# Substitutions in an antibody Fv directed at a bacterial nucleotidyltransferase domain

The target was a bacterial polymerase beta nucleotidyltransferase domain-containing protein: MAKAETKVIKILKKYLKEVKKVCHVDKAILFGSYARGKTKKESDIDIAIFSSNVNDENRLETMTRIIMLIDKLNLDIQPIIFSYEDYLEPVAQMT

The starting Fv comprised heavy (HC) and light (LC) variable domains, each numbered sequentially: VH: QVQLQESGPGLVKPSQTLSLTCSFSGFSPTTGYYIDGWIRQPSGKGLEWLAYILGSRIIRYNPSLKSRLTISKDTSKNQVSLKITSVTAADTAVYFCARGQYLHFDYWGQGTLVTVSS VL: DIQMTQSTSSLSASVGDRVTITCRASQRIFNMLAWYQQKPGKAVKLLIYYASKLQSGVPSRFSGSGSGTDYTLTISSLQQEDFATYFCQQGFSRLLTFGQGTKLEIK

Predicted structure:
Amino acid sequence: MAKAETKVIKILKKYLKEVKKVCHVDKAILFGSYARGKTKKESDIDIAIFSSNVNDENRLETMTRIIMLIDKLNLDIQPIIFSYEDYLEPVAQMT
Amino acid sequence: QVQLQESGPGLVKPSQTLSLTCSFSGFSPTTGYYIDGWIRQPSGKGLEWLAYILGSRIIRYNPSLKSRLTISKDTSKNQVSLKITSVTAADTAVYFCARGQYLHFDYWGQGTLVTVSS
Amino acid sequence: DIQMTQSTSSLSASVGDRVTITCRASQRIFNMLAWYQQKPGKAVKLLIYYASKLQSGVPSRFSGSGSGTDYTLTISSLQQEDFATYFCQQGFSRLLTFGQGTKLEIK
Repeated sequence: MAKAETKVIKILKKYLKEVKKVCHVDKAILFGSYARGKTKKESDIDIAIFSSNVNDENRLETMTRIIMLIDKLNLDIQPIIFSYEDYLEPVAQMT
Repeated sequence: QVQLQESGPGLVKPSQTLSLTCSFSGFSPTTGYYIDGWIRQPSGKGLEWLAYILGSRIIRYNPSLKSRLTISKDTSKNQVSLKITSVTAADTAVYFCARGQYLHFDYWGQGTLVTVSS
Repeated sequence: DIQMTQSTSSLSASVGDRVTITCRASQRIFNMLAWYQQKPGKAVKLLIYYASKLQSGVPSRFSGSGSGTDYTLTISSLQQEDFATYFCQQGFSRLLTFGQGTKLEIK
């Protein structure tokens, strides 16, 4: 249990370090099964990334780039990218 | 001009495996990754999402059918495939493939009817 | 998971009418909502993505609005070609779900 949580944190730090090269990361929120403590071996890590320099014009390109990092790094993460406007509506599931 | 075309057997017997293929054309390989999904519609009913593959490795299945579904992608052929094992009459539907870029589907195929019958 | 409810299964209106179709999510979906149009014998067409963004090639009489759990599709002046079934779809939970559809019938 504690070892699995440490592995998740290491994976997230590795991923977010590379995401920060793609866009400004204002907040990153873990959600889904990992946030609720209902984890299994096969569970993907669900993460919401909020970025002040993401807008409607660059959202698709930005999402594509952060997904490409998952393939490149061979990670089991499913990200969602949100803009600054999205940040103004709190993600209730994680907080 | 983008196109999606479903290909399937039309008729499948109960307990067999249903195999579907979606062929894509007219999409630019340089626009990035796509979400590729399968959706079905039984006659007179609504749309039911079955599976998607996002990019090359992120796969999600509808939990109610997860144990019976397999989605795969062959980028060299521009194809995405779905298999449904152990079919029953409840799997009779029009099957659509669809492609998009942000957890919604920008483009859909015309659909292919699959009937599960003895 | 996230249930999408379209409270009206069918709706009748006349050409020129303003039509509103509603969709409610069982929890907040942060504008991760799309609207689709389905006509018999034709491919399903994306109208609106991210709750309010108009897909390229969709007539400007279509618009989307809402936030939180409550979303609407509006057709500002109904045309004869708008006879169709309309579906909402959420993408927030990554286990995609559709509303049951609203059939729009033109008088």

All structures and effects described here came from computation, not from experiment.

## The heavy-chain CDR2 loop

In the first trial, HC Arg57Asp with HC Gln101Phe made predicted affinity far lower than that of the starting sequence, which remained the working design. HC Arg57 had formed a salt bridge with target Asp76 and hydrogen bonds to target Asn74 and the Leu75 backbone, while HC Gln101 had rested against target Leu60. The variant could not be placed reliably. Repulsion between aspartates was a plausible cause, although the effects of the two substitutions could not be separated.

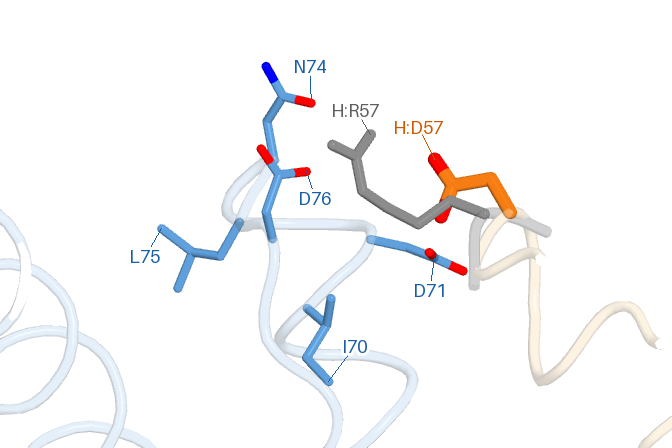
HC Arg57Asp is overlaid on the earlier pose near target Asn74, Leu75 and Asp76, with the old side chain gray, the new one orange and target residues blue. Dashes in these pictures mark polar contacts in a single prediction; a bond that most other predictions lack is treated as absent in the text.

The second trial combined HC Tyr52Met with HC Ile58Arg and came out level in the prediction, so neither was kept. Methionine lost the tyrosine's hydrogen bond to target Gln78. In a shifted pose, arginine exchanged the isoleucine's contact with Gln78 for packing against target Ile70, a hydrogen bond to the Leu75 backbone and a salt bridge with Asp76. HC Arg60 also lost its salt bridge with target Asp46, and the gains and losses appeared to cancel.

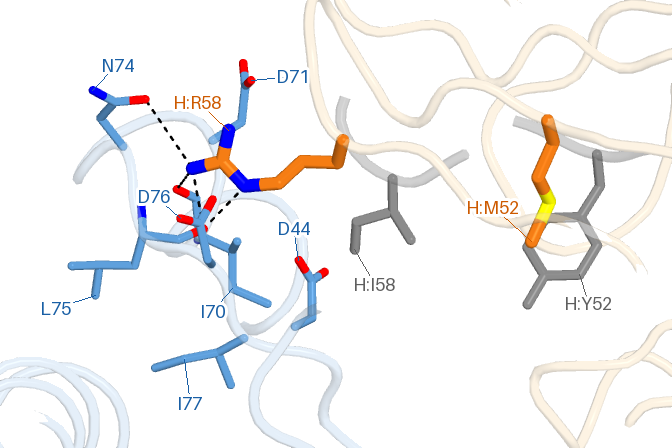
HC Tyr52Met and HC Ile58Arg are shown with target Asp44, Ile70, Leu75 and Asp76.

## The CDR1 loops and light-chain CDR2

HC Gly32His and LC Tyr50His, in the third trial, left predicted affinity about the same and were not retained. Neither residue at HC position 32 engaged the target steadily. LC Tyr50 had lain against target Arg59 and Asp86, hydrogen bonding to the latter, whereas histidine both touched and hydrogen bonded to Arg59. One polar ring apparently could stand in for another.

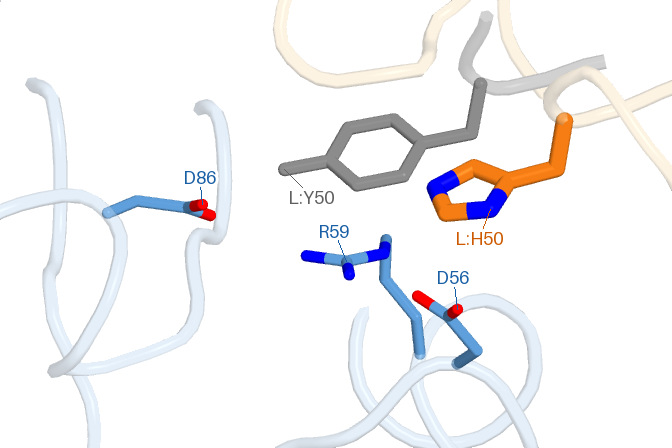
LC Tyr50His is shown with target Asp56, Arg59 and Asp86.

The fourth trial, LC Phe30Tyr, made little difference to the modelled interaction, and phenylalanine stayed. Both rings met target Phe82, while a neighbouring contact moved from target Glu89 to Asp86. With the aromatic pairing preserved, the added hydroxyl seemed to offer no advantage.

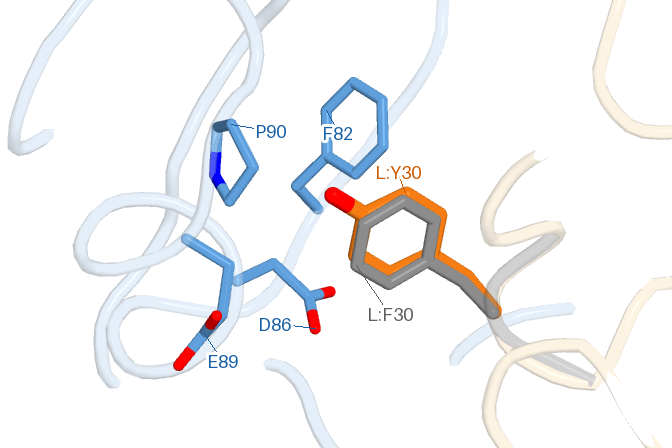
LC Phe30Tyr is shown in the new pose beside target Phe82, Asp86 and Glu89.

## Heavy-chain CDR3 and the surrounding loops

In the fifth trial, HC Tyr102Gln was predicted to bind worse and was discarded. This CDR3 tyrosine had nestled among target Leu60, Met63 and Ile81 and hydrogen bonded to the Ile81 backbone. No dependable arrangement emerged for the variant, but a flexible, polar amide was probably a poor match for that hydrophobic surface.

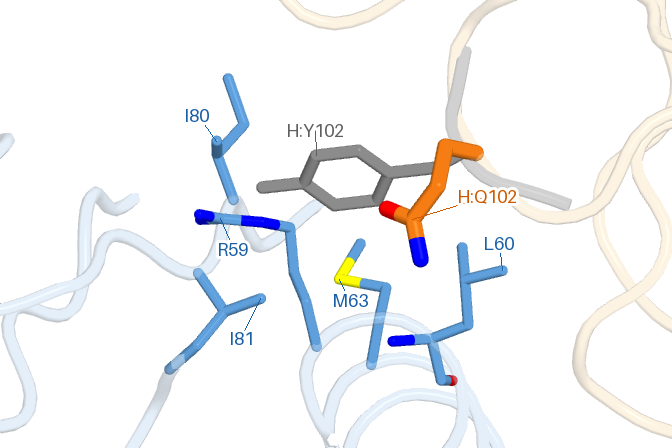
HC Tyr102Gln is overlaid on the earlier pose with target Leu60, Met63 and Ile81.

The sixth trial paired HC Ser56Ala with HC Tyr102Pro and came out ahead in the prediction, becoming the working design. Alanine gave up the serine's side-chain hydrogen bond to target Asp71 but kept the backbone one. Proline replaced the tyrosine's contacts with packing against target Thr64. The pose shifted, bringing LC Phe30 against target Arg59 and LC Met32 against target Leu60, while HC Arg60 parted from target Asp46. A compact, rigid residue in CDR3 may have let the light chain settle differently, though this trial alone could not apportion credit.

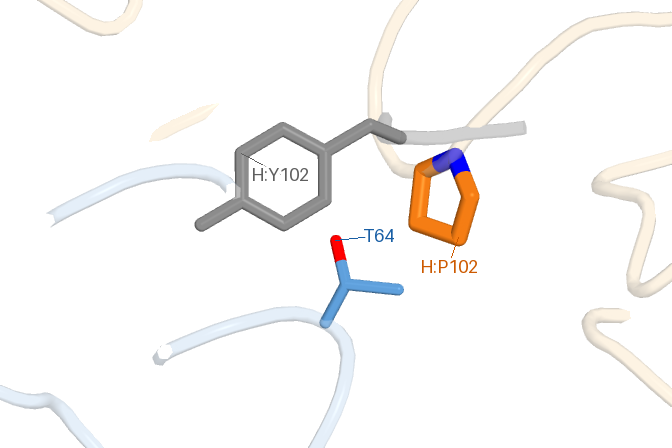
HC Tyr102Pro is shown in the new pose with target Thr64.

With HC Ala56Asp and LC Phe30Ser, the seventh trial was far less likely to bind, by the model, and both were dropped. HC Ala56 had hydrogen bonded through its backbone to target Asp71, and LC Phe30 had covered target Arg59, Phe82, Asp86 and Val91. The variant's position was uncertain. Placing a carboxylate beside Asp71, removing a broad aromatic surface, or both could have been responsible.

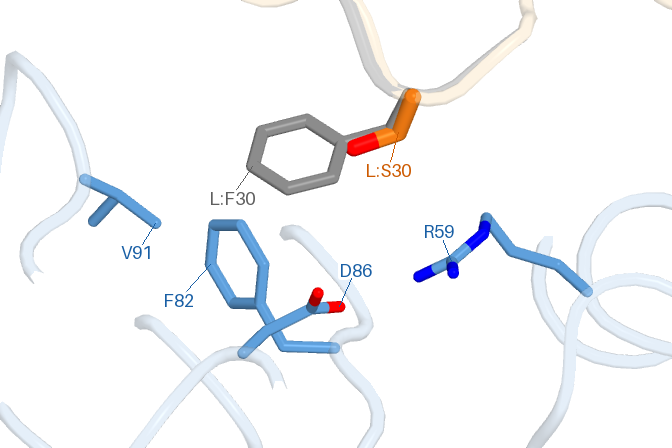
LC Phe30Ser is overlaid on the earlier pose with target Arg59, Phe82, Asp86 and Val91.

Predicted affinity was essentially unchanged by HC Asp106Ser in the eighth trial, and aspartate was retained. Neither residue made lasting contact with the target from this CDR3 position. LC Arg94 gained a salt bridge with target Asp44, without evident benefit.

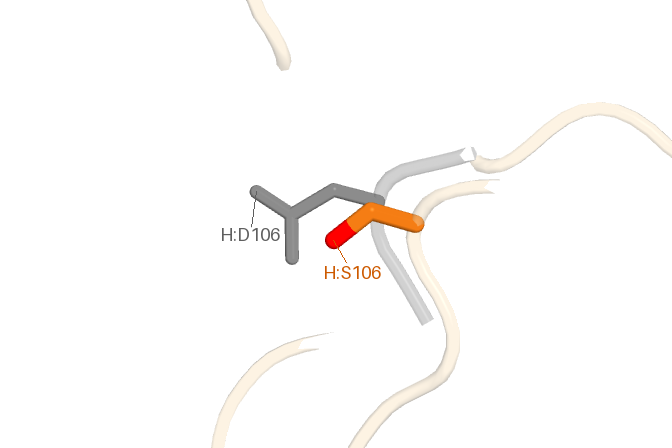
HC Asp106Ser is shown with no target residue near enough to draw.

The ninth trial introduced HC Gly55Tyr and HC Pro102Gln, which fell far behind in the prediction and were set aside. HC Gly55 had only grazed target Asp71, and HC Pro102 had sat against target Thr64. The model found no trustworthy placement for the variant. Glutamine had already been unfavourable at this position, and a bulky replacement for glycine might also have strained CDR2, but that substitution was never tested alone.

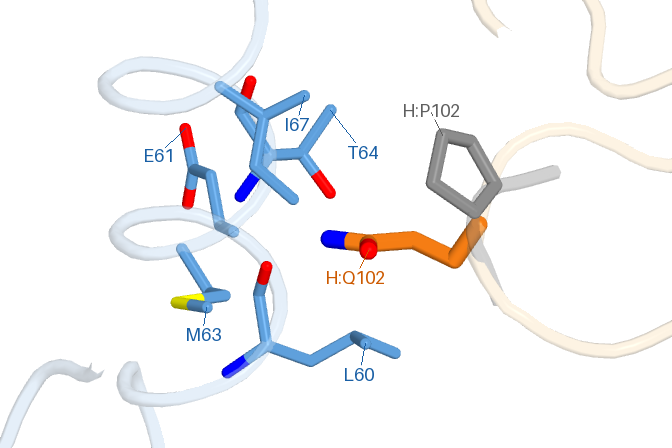
HC Pro102Gln is overlaid on the earlier pose with target Leu60, Met63, Thr64 and Ile67.

The tenth trial, HC Ala56Ser, was predicted to bind about as well as the working design, which kept its alanine. Serine restored the side-chain hydrogen bond to target Asp71, but the pose shifted and HC Tyr33 lost its own bond to that residue. Because serine and alanine were interchangeable in the presence of HC Pro102, the gain in the sixth trial could be attributed mainly to the proline.

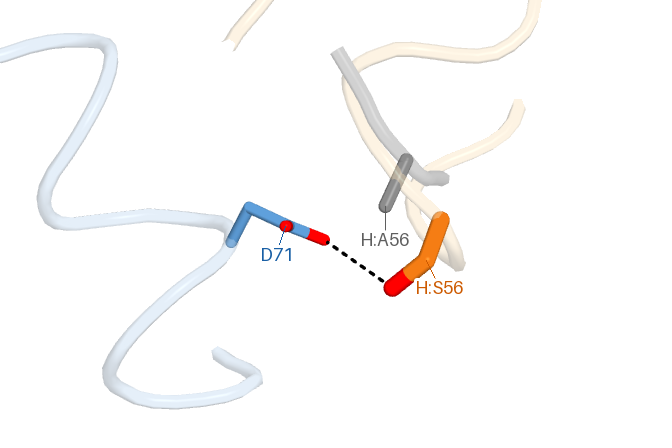
HC Ala56Ser is shown beside target Asp71.

In the eleventh trial, HC Leu103Arg with HC Asp106Ser weakened the modelled interaction, and the pair was not adopted. Leucine had made no steady contact, arginine merely brushed target Gln78, and HC position 106 stayed out of the interface. As the pose moved, HC Arg60 lost its hydrogen bond to target Gln78 and LC Arg28 its salt bridge with target Asp86. Since HC Asp106Ser alone had been neutral, the likelier cause was the arginine, a long, charged side chain that found no acidic partner on the target.

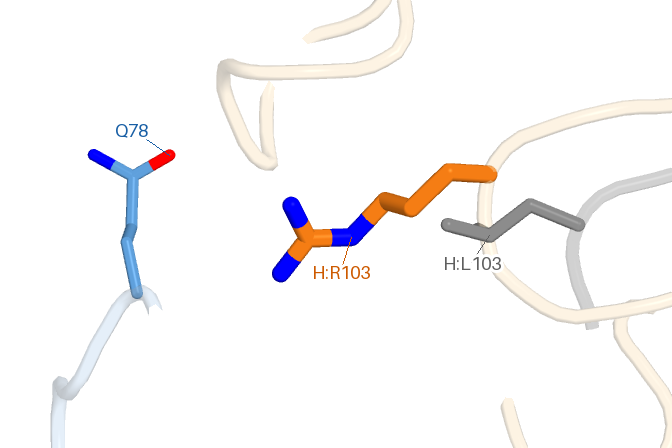
HC Leu103Arg is shown near target Gln78.

## Positions around the target helix from Arg59 to Lys72

The twelfth trial, LC Met32Glu, gave far higher predicted affinity and became the working design. Methionine in this CDR1 position had leaned on target Leu60. Glutamate instead formed a salt bridge with target Arg59 and lay against Met63. LC Phe30 also traded its packing against Arg59 for a backbone hydrogen bond. Glutamate seemed to suit the site because its carboxylate complemented the arginine while its methylene groups could meet the nonpolar surface alongside.

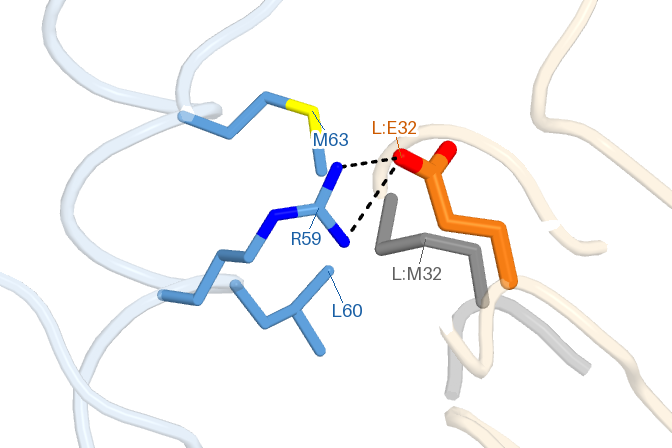
LC Met32Glu is shown with target Arg59, Leu60 and Met63.

HC Arg57Glu, the thirteenth trial, was predicted to bind far worse and was rejected. In the working design, this arginine made a salt bridge and backbone-mediated hydrogen bonds with target Asp71 and touched Asn74. The variant could not be positioned with confidence. As with aspartate in the first trial, the result suggested that the acidic stretch around target Asp71 and Asp76 repelled a negative charge here.

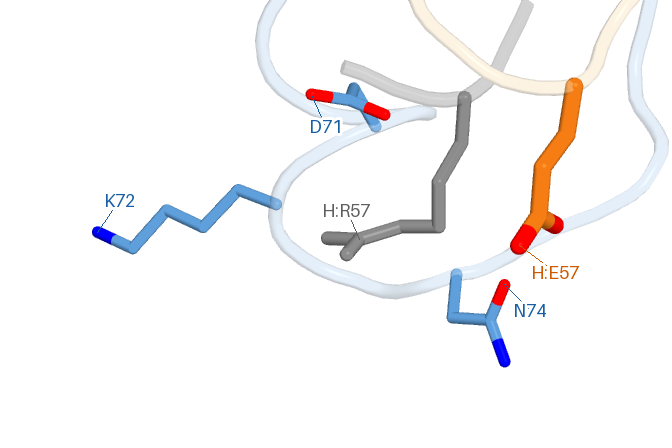
HC Arg57Glu is shown with target Asp71, Lys72 and Asn74.

In the fourteenth trial, HC Leu54His made the modelled interaction much weaker, so leucine stayed. Its hydrophobic contact with target Ile67 gave way to a hydrogen bond from histidine to target Asp71. The pose changed, and HC Tyr33 and HC Ala56 lost their bonds to Asp71. New salt bridges elsewhere did not compensate. Histidine apparently both abandoned a nonpolar patch and competed for an aspartate that was already well satisfied.

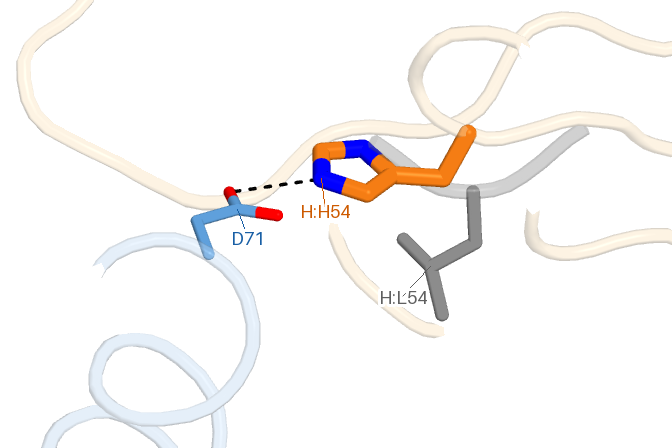
HC Leu54His is shown in the new pose with target Asp71.

## The light-chain framework and CDR3

The fifteenth trial, LC Tyr49Phe, finished even with the working design in the prediction and was not carried forward. Either ring at this framework position rested on target Leu60, which implied that the hydroxyl was dispensable.

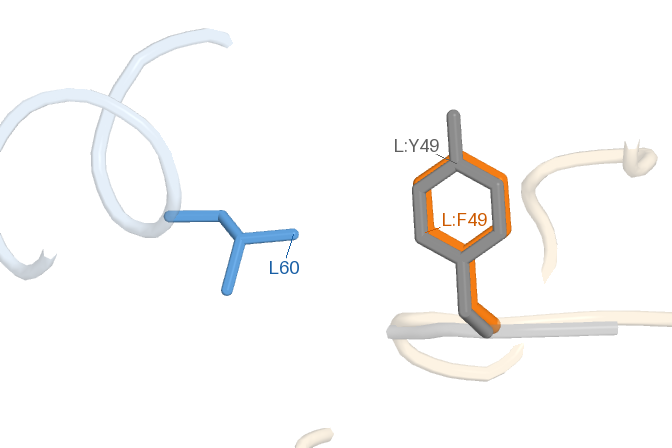
LC Tyr49Phe is shown beside target Leu60.

LC Arg94Leu lowered predicted affinity in the sixteenth trial, and arginine was kept. This CDR3 arginine had only skimmed target Met63, Ile67, Gln78 and Pro79, whereas leucine pressed against target Phe31, Asp46, Gln78 and Ile80. In the altered pose the heavy chain gained contacts with target Gln78 and Asp46, but LC Phe30 and LC Tyr50 lost their hydrogen bonds to target Arg59, and HC Arg57 its bond to the target Asp71 backbone. Closer packing on the strand thus seemed to cost more valuable interactions with the helix.

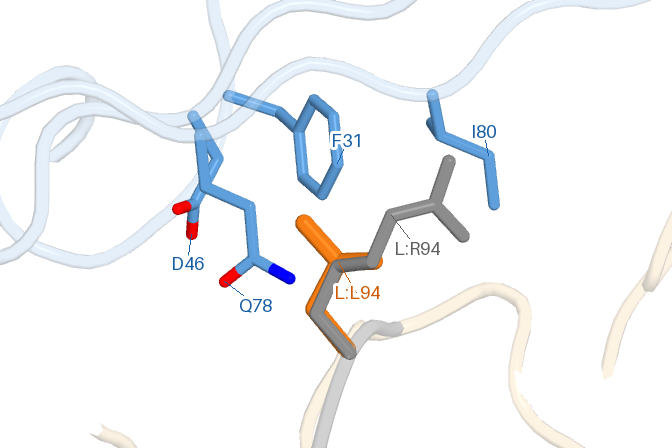
LC Arg94Leu is shown in the new pose with target Phe31, Asp46, Gln78 and Ile80.

## The CDR1 residues facing the helix

In the seventeenth trial, HC Tyr33Glu was less likely to bind, by the model, and was not kept. Tyrosine had spanned target Met68 and Asp71 and hydrogen bonded to the aspartate. Glutamate retained only the Met68 contact, presumably because its carboxylate could not donate that bond and carried the same charge as Asp71.

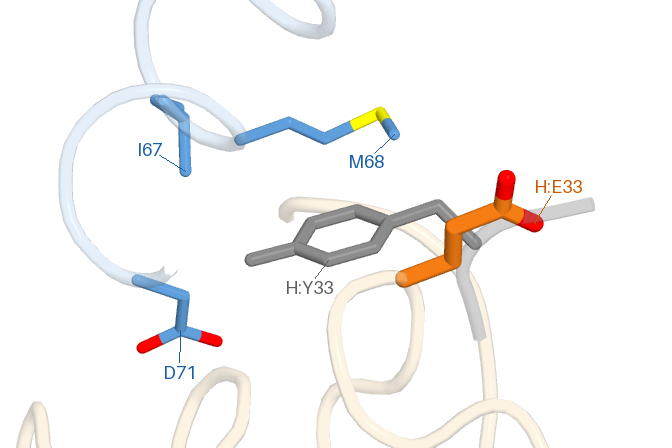
HC Tyr33Glu is shown with target Ile67, Met68 and Asp71.

The eighteenth trial, LC Glu32Leu, came out far behind in the prediction, leaving glutamate in place. The salt bridge with target Arg59 and the contact with Met63 were replaced by a glancing approach to Leu60. Hydrogen bonds from LC Phe30 to target Arg59 and from HC Tyr33 to target Asp71 also disappeared. That leucine and methionine both trailed glutamate so widely pointed to charge pairing as the main contribution of this position.

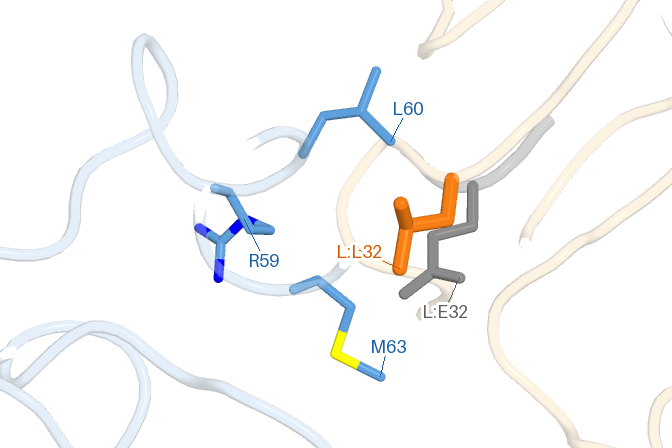
LC Glu32Leu is shown with target Arg59, Leu60 and Met63.

## The interface as a whole

The best design of the series carried HC Ser56Ala, HC Tyr102Pro and LC Met32Glu. It was predicted to bind far better than the start, although its interface was modelled with only moderate confidence.

Its sequence was: VH: QVQLQESGPGLVKPSQTLSLTCSFSGFSPTTGYYIDGWIRQPSGKGLEWLAYILGARIIRYNPSLKSRLTISKDTSKNQVSLKITSVTAADTAVYFCARGQPLHFDYWGQGTLVTVSS VL: DIQMTQSTSSLSASVGDRVTITCRASQRIFNELAWYQQKPGKAVKLLIYYASKLQSGVPSRFSGSGSGTDYTLTISSLQQEDFATYFCQQGFSRLLTFGQGTKLEIK

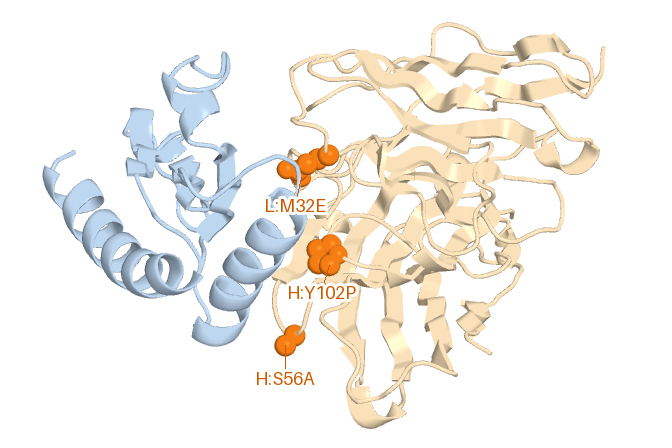
The final complex is shown with the target pale blue, the binder pale orange and side chains that differ from the start as orange spheres.

The predictions favoured a binder that met both ends of the target helix with complementary charges: glutamate at LC position 32 for target Arg59, and arginine at HC position 57 for target Asp71, supported by hydrogen bonds from HC Tyr33 and the backbone of alanine or serine at HC position 56. Between these ends they favoured hydrophobic HC Leu54 against target Ile67, and proline at HC position 102. The proline had no steady contact in the final model and may have acted through loop shape. Aromatic residues at LC positions 30, 49 and 50 covered target Phe82, Leu60 and Arg59, and similar rings were tolerated where tried.

The predictions disfavoured acidic residues facing target Asp71, histidine at HC position 54, glutamine at HC position 102, nonpolar residues at LC position 32, leucine at LC position 94 and probably arginine at HC position 103. Added contacts brought no predicted benefit when they displaced the hydrogen bonds to target Arg59 and Asp71.